# Substitutions in a nanobody against TatB

The target is preprotein translocase subunit TatB from Actinomycetes.

Target sequence: MTFPDEVLDCRGQRCPLPVIAAARRLPELPVGSVVRVLADDPAAAVDIPAWCRMRGQEFLGTVTGADGPGYDVRRRH

Starting nanobody, numbered sequentially along the chain: EVQVVESGGGLVQPGGSLRLSCAASGFSSDSDFYFMGWYRQAPGNQHERVAIIFGEELGDYPDSVKGRFTISRDNAKNTGYLQMNSLKSEDTAVYYCATFLISSDDDDYLYWGQGTQVTVSS

Modelled complex:
Amino acid sequence: MTFPDEVLDCRGQRCPLPVIAAARRLPELPVGSVVRVLADDPAAAVDIPAWCRMRGQEFLGTVTGADGPGYDVRRRH
Amino acid sequence: EVQVVESGGGLVQPGGSLRLSCAASGFSSDSDFYFMGWYRQAPGNQHERVAIIFGEELGDYPDSVKGRFTISRDNAKNTGYLQMNSLKSEDTAVYYCATFLISSDDDDYLYWGQGTQVTVSS
């Protein structure tokens, strides 16, 4: 189980806003940091992994809990 | 510096077609990764993503437009397109192009155009 270093609460935001929030925040954290993006727009399930592939970041997976879907991404570089 | 300009909107009858264009300029020459999306907003509604393309991947669409709309991009012209076929009155909205630029210089911003009106009416 991965515990994120930071949680970005993007619930209530329509895509592409959750992807943009992750893209802006992840470079500000040390390499190896994990960010959990909370997003309830179902397009995020497609857009966040695609962004990770395009930027060479690591998509760790989806975590679902009381706050709904979370998308864990790790800064690789 | 980055500018996004939409064009191609207009009035069309139900069942008709329109092709929207999204011309983007001011890119850094070292940008290899970006996405382009089309969004629409009718009065009183939140905007809805109707198409998105990441780099050279195939586009993604919500069920409301799947099979009718096609996003594409001409990388040589830095221009994106939305081909809209079989238009319905429900497609009436202002259509916005958004470009998210990703570069080695941390230019990760969303750029919106001013919008182009699409009206589907008999």

Nothing here is measured in the lab: the structures are predicted, and each effect is judged by computation.

1. The first mutant combines I52R in the binder's CDR2 loop with F100V and I102Y in CDR3. The reference, or best design so far, is the starting nanobody, which has no reliable placement on the target and so no contacts to assign. The mutant comes out about level in the prediction. Its placement is just as uncertain, and the substitutions are dropped.

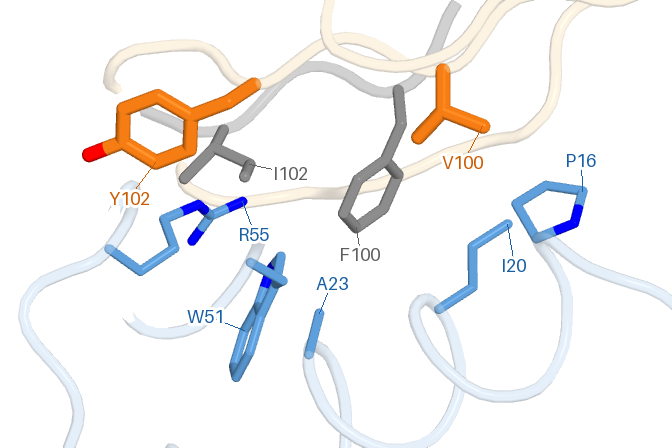
F100V and I102Y, with old side chains in gray, new ones in orange, and target P16, I20, A23, W51 and R55 in blue. Each close-up shows one of several predicted models, with close polar atoms joined by dashes; the discussion ignores those that don't recur across predictions.

2. G55W puts a bulky ring on a CDR2 glycine, while I102Y and S103E add an aromatic and an acid to CDR3. The calculation disfavors this mutant. No dependable binding mode appears, so contacts cannot explain the decline.

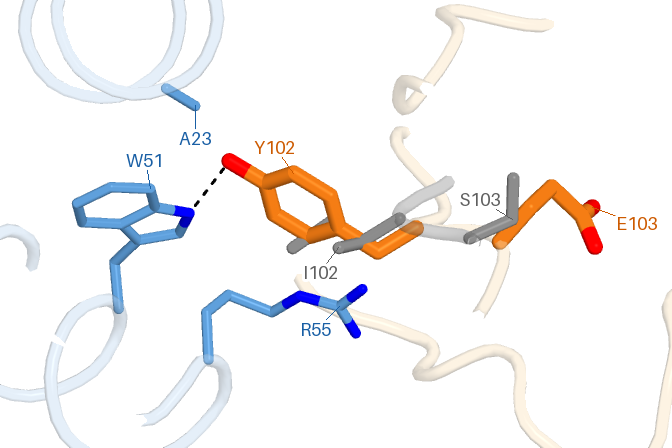
I102Y and S103E, shown with target A23, W51 and R55.

3. Again from the starting sequence, I52E and F54I add a charge and remove a ring in CDR2, and S103A removes a hydroxyl in CDR3. The mutant comes out behind. It too lacks a settled position, and the cost cannot be traced to one substitution.

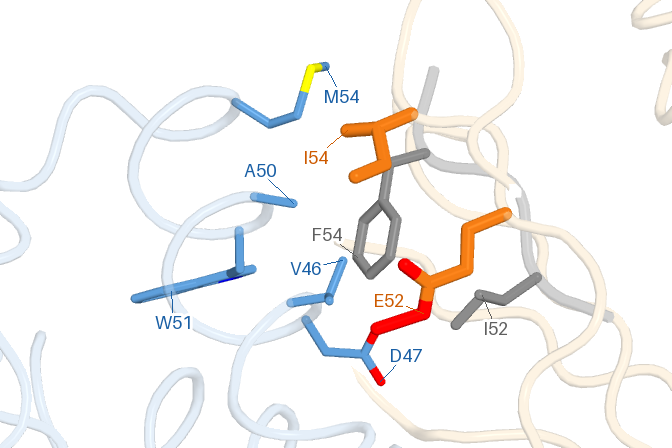
F54I and I52E, with target V46, D47, A50, W51 and M54.

4. Y34E places an acid in CDR1, E57G takes one out of CDR2, and S103T adds a methyl group in CDR3. The prediction is essentially unchanged. How the binder meets the target remains unresolved, and none of the three is kept.

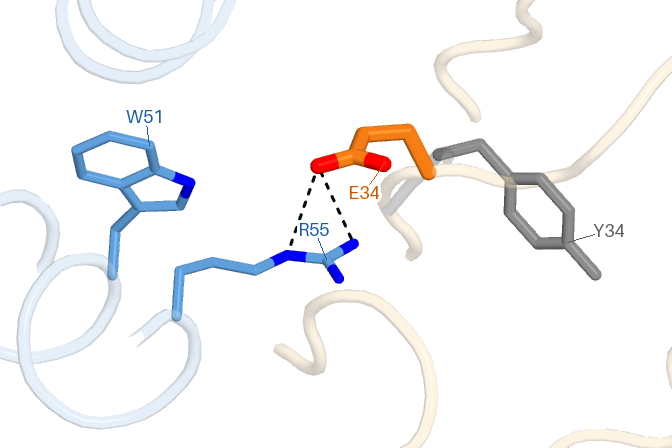
Y34E with target W51 and R55, the old binder overlaid on the new pose.

5. Y34H in CDR1 and F100R in CDR3 exchange two large aromatics for a smaller polar ring and a positive charge. The pair is disfavored by the calculation. Losing nonpolar surface may matter, but there are no trustworthy contacts to check that against.

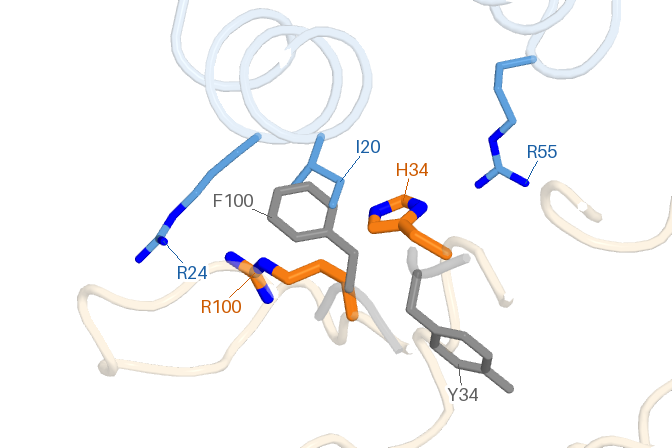
F100R and Y34H with target I20, R24 and R55, the old binder overlaid on the new pose.

6. F54Y and G55F in CDR2, with Y109W in CDR3, make three residues larger and leave all of them aromatic. This mutant falls behind the reference in the prediction. The extra ring surface does not produce a well-defined complex.

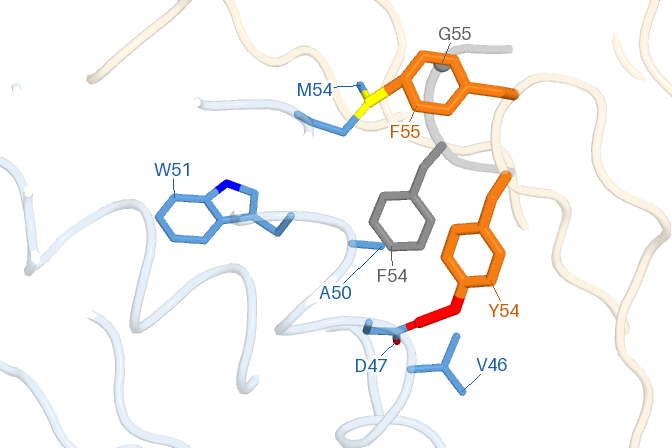
F54Y and G55F, with target V46, D47, A50, W51 and M54.

7. F54S in CDR2, with I102T and L110K in CDR3, turns three hydrophobic side chains polar or charged. The calculation disfavors the combination. Hydrophobic groups often supply an interface's buried surface, though with the binder still unplaced, that explanation is a guess.

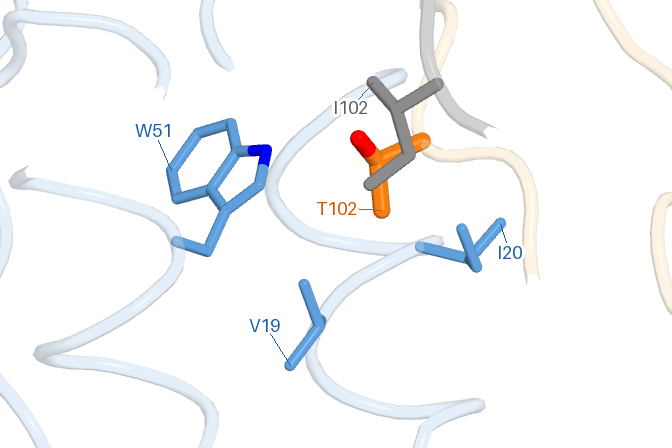
I102T with target V19, I20 and W51, the old binder superimposed on the new pose.

8. F33V and F35A strip two rings from CDR1, and I52N puts an amide in place of a CDR2 hydrocarbon. The mutant comes out behind. The lost bulk might support either the loops or an interface, and the uncertain structure cannot say which.

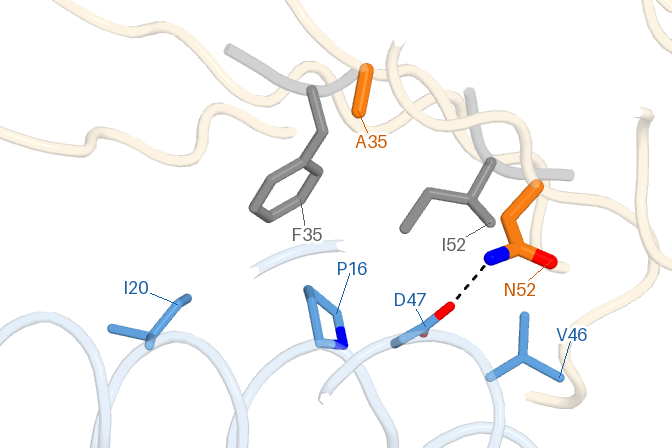
F35A and I52N, with target P16, I20, V46 and D47.

9. F54K in CDR2 and I102R in CDR3 add positive charges, while D108W trades a CDR3 acid for a large ring. The result is disfavored by the calculation. This more positive binder finds no convincing site, leaving the cause open.

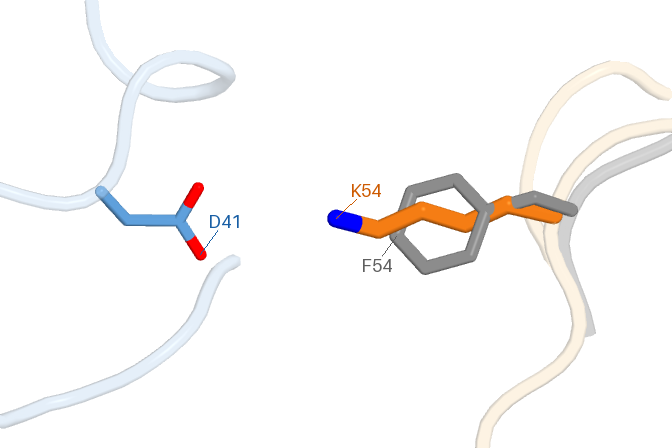
F54K with target D41, the old binder superimposed on the new pose.

10. Y34V shrinks a CDR1 side chain, while F54R and D60Y exchange a ring for a base and an acid for a ring in CDR2. The mutant trails in the prediction, again without interpretable contacts. The starting nanobody remains the reference.

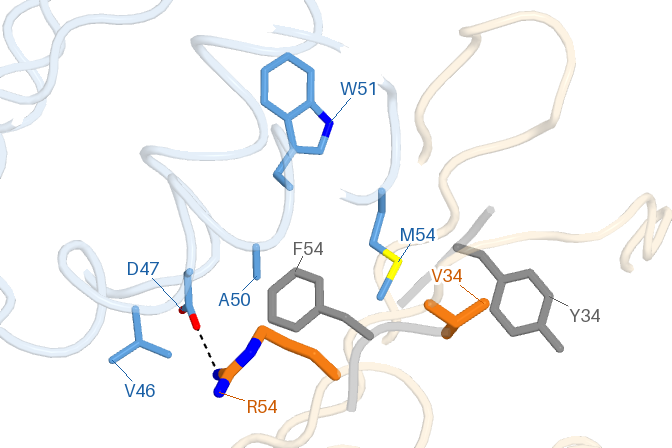
F54R and Y34V, with target V46, D47, A50, W51 and M54.

11. Y34E in CDR1 is now paired with D60H in CDR2; neither old residue has an assignable contact. The mutant comes out ahead and becomes the reference. The binder now has a defined position: its E34 hydrogen-bonds to target W51 and forms a salt bridge with target R55, while its H60 rests against target V46 and A50. Y34E brings no gain alongside different partners in mutant 4, which suggests that H60, or the pairing, matters. A largely neutral ring plausibly suits that nonpolar patch of helix better than aspartate does.

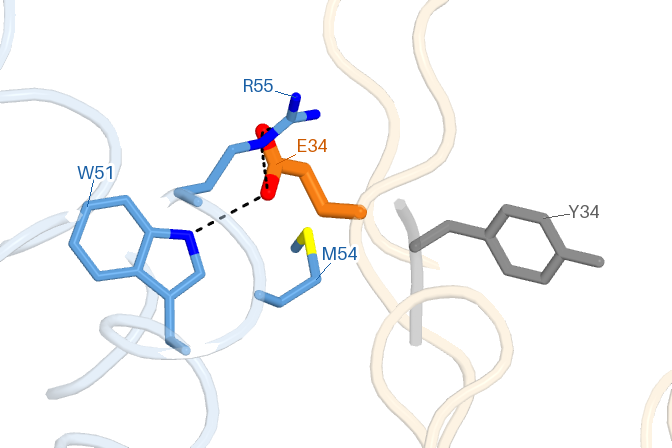
Y34E, with target W51, M54 and R55.

12. E34V, F54L and E57R alter CDR1 and CDR2 together. In the reference, E34 bonds to target W51 and R55, F54 lies against target V19, D47, A50, W51 and M54, and E57 only grazes target R53 and M54. The calculation strongly disfavors this mutant, and it is discarded. The defined placement disappears. Valine cannot make glutamate's polar bonds, leucine offers less surface than phenylalanine, and arginine may be repelled by target R53, so any of the three could contribute.

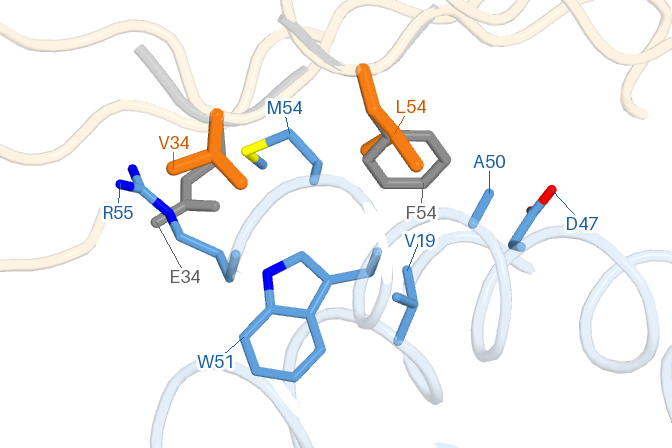
F54L and E34V, overlaid on the earlier design's pose, with target V19, D47, A50, W51, M54 and R55.

13. D30S, E56D and D106G change one acidic residue in each CDR, none of them in lasting contact with the target. The mutant is favored by the calculation, and all three substitutions carry forward. The new residues make no stable contact either, and binder D32 loses a salt bridge to target R55, so the contacts do not explain the gain. Reduced negative charge or altered loop flexibility might be responsible.

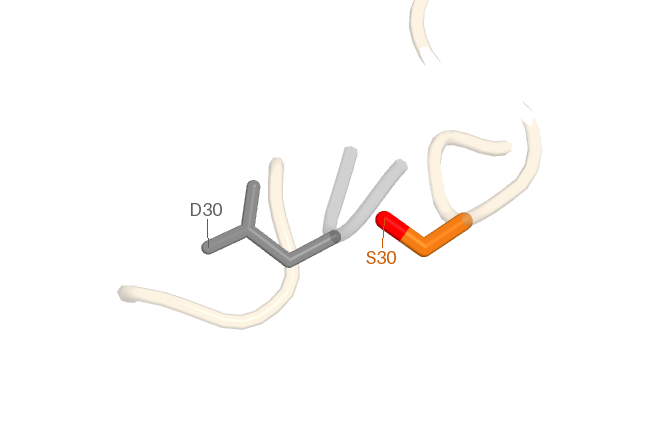
D30S, with no target residue near enough to draw.

14. G55F adds a ring to CDR2, where the glycine just brushes target M54, and F100N removes a CDR3 ring that sits against target I20. This mutant comes out far behind in the prediction and is not kept. It no longer docks reliably. Asparagine is probably a poor partner for the target's isoleucine, and phenylalanine may crowd position 55, but the two effects cannot be separated.

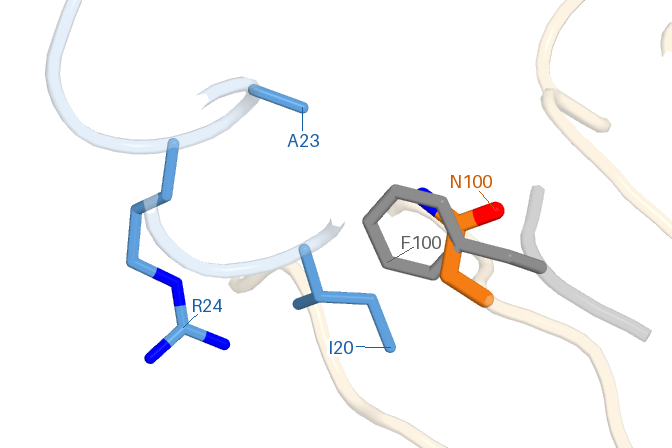
F100N, with target I20, A23 and R24.

15. E57G and G59P in CDR2 accompany D108Y in CDR3. Beforehand, E57 leans on target M54, G59 has no persistent contact, and D108 lies against target R24 and forms a salt bridge with it. The mutant comes out ahead and becomes the reference. Y108 packs against target A23 and R24, hydrogen-bonds to the backbone of A23, and has a backbone hydrogen bond with R24; G57 and P59 have no steady partners. Elsewhere, binder D56 gains contact with target M54 and binder F100 with target A23, while binder E34 and F54 lose their packing against target M54 and V19, respectively. Tyrosine's broader fit may outweigh the lost salt bridge, although a reshaped CDR2 could also contribute.

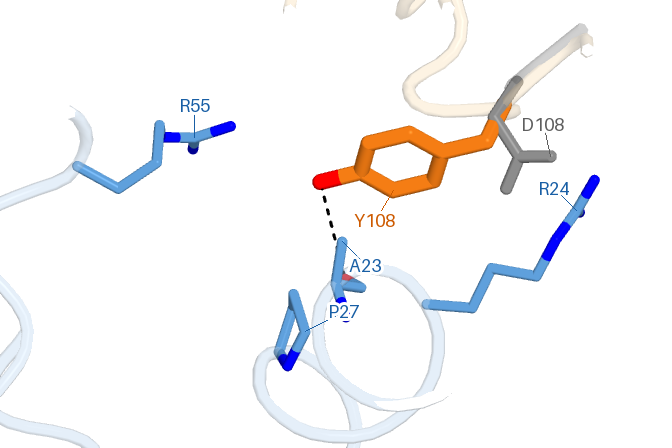
D108Y, with target A23, R24, P27 and R55.

16. H60D restores the original CDR2 aspartate where histidine covers target V46 and A50, and Y108F removes the hydroxyl from the CDR3 ring lying on target A23 and R24. The pair is strongly disfavored by the calculation, so the reference stands. No reliable binding mode survives. Aspartate would put a charge against nonpolar side chains and close to target D47, while phenylalanine cannot form a side-chain hydrogen bond. Either change, or both, may account for the fall.

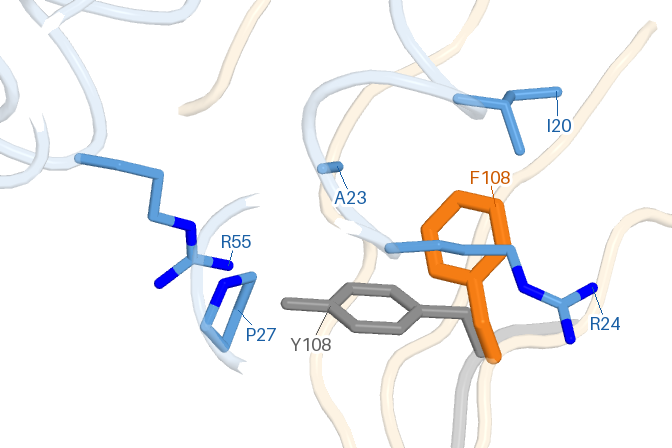
Y108F, with target I20, A23, R24, P27 and R55.

The best design overall is mutant 15, which carries D30S, Y34E, E56D, E57G, G59P, D60H, D106G and D108Y. It comes out far ahead of the starting nanobody, and its interface is predicted with moderate confidence.

Final sequence: EVQVVESGGGLVQPGGSLRLSCAASGFSSSSDFEFMGWYRQAPGNQHERVAIIFGDGLPHYPDSVKGRFTISRDNAKNTGYLQMNSLKSEDTAVYYCATFLISSDGDYYLYWGQGTQVTVSS

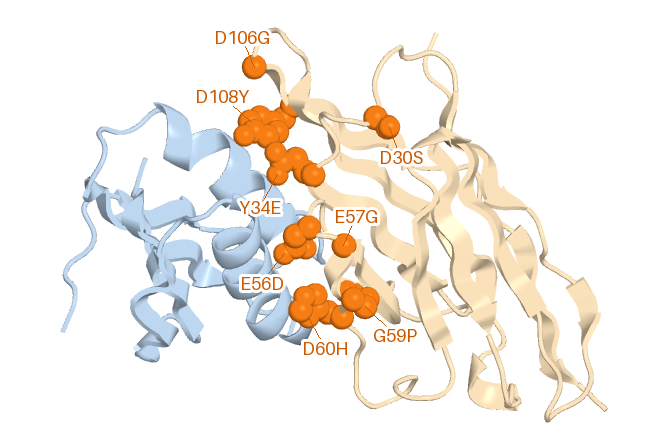
The whole final complex, with the target in pale blue, the binder in pale orange, and side chains that differ from the start as orange spheres.

Against this target, the predictions favor nonpolar packing on the helices, supported by well-placed polar bonds. They favor glutamate at binder position 34 for target W51 and R55, histidine at 60 over target V46 and A50, and tyrosine at 108 against target A23 and R24. Each arrives with other substitutions, so its individual contribution is an inference.

The favored designs also keep their hydrophobic residues. In the final complex, binder F54 covers target D47, A50, W51 and M54, with binder I52 also against D47, while binder F35, F100 and L110 gather around target I20. The framework contributes too, although it is never varied: binder Y39, Q46, H47 and W112 meet the target loop from R14 to P16, and binder R49 forms a salt bridge with target D47.

The combinations to avoid, according to the predictions, are those that remove the rings at binder positions 54 or 100, put an aromatic at 55, replace the acid at 34 with valine, or return aspartate to 60 while removing the hydroxyl at 108.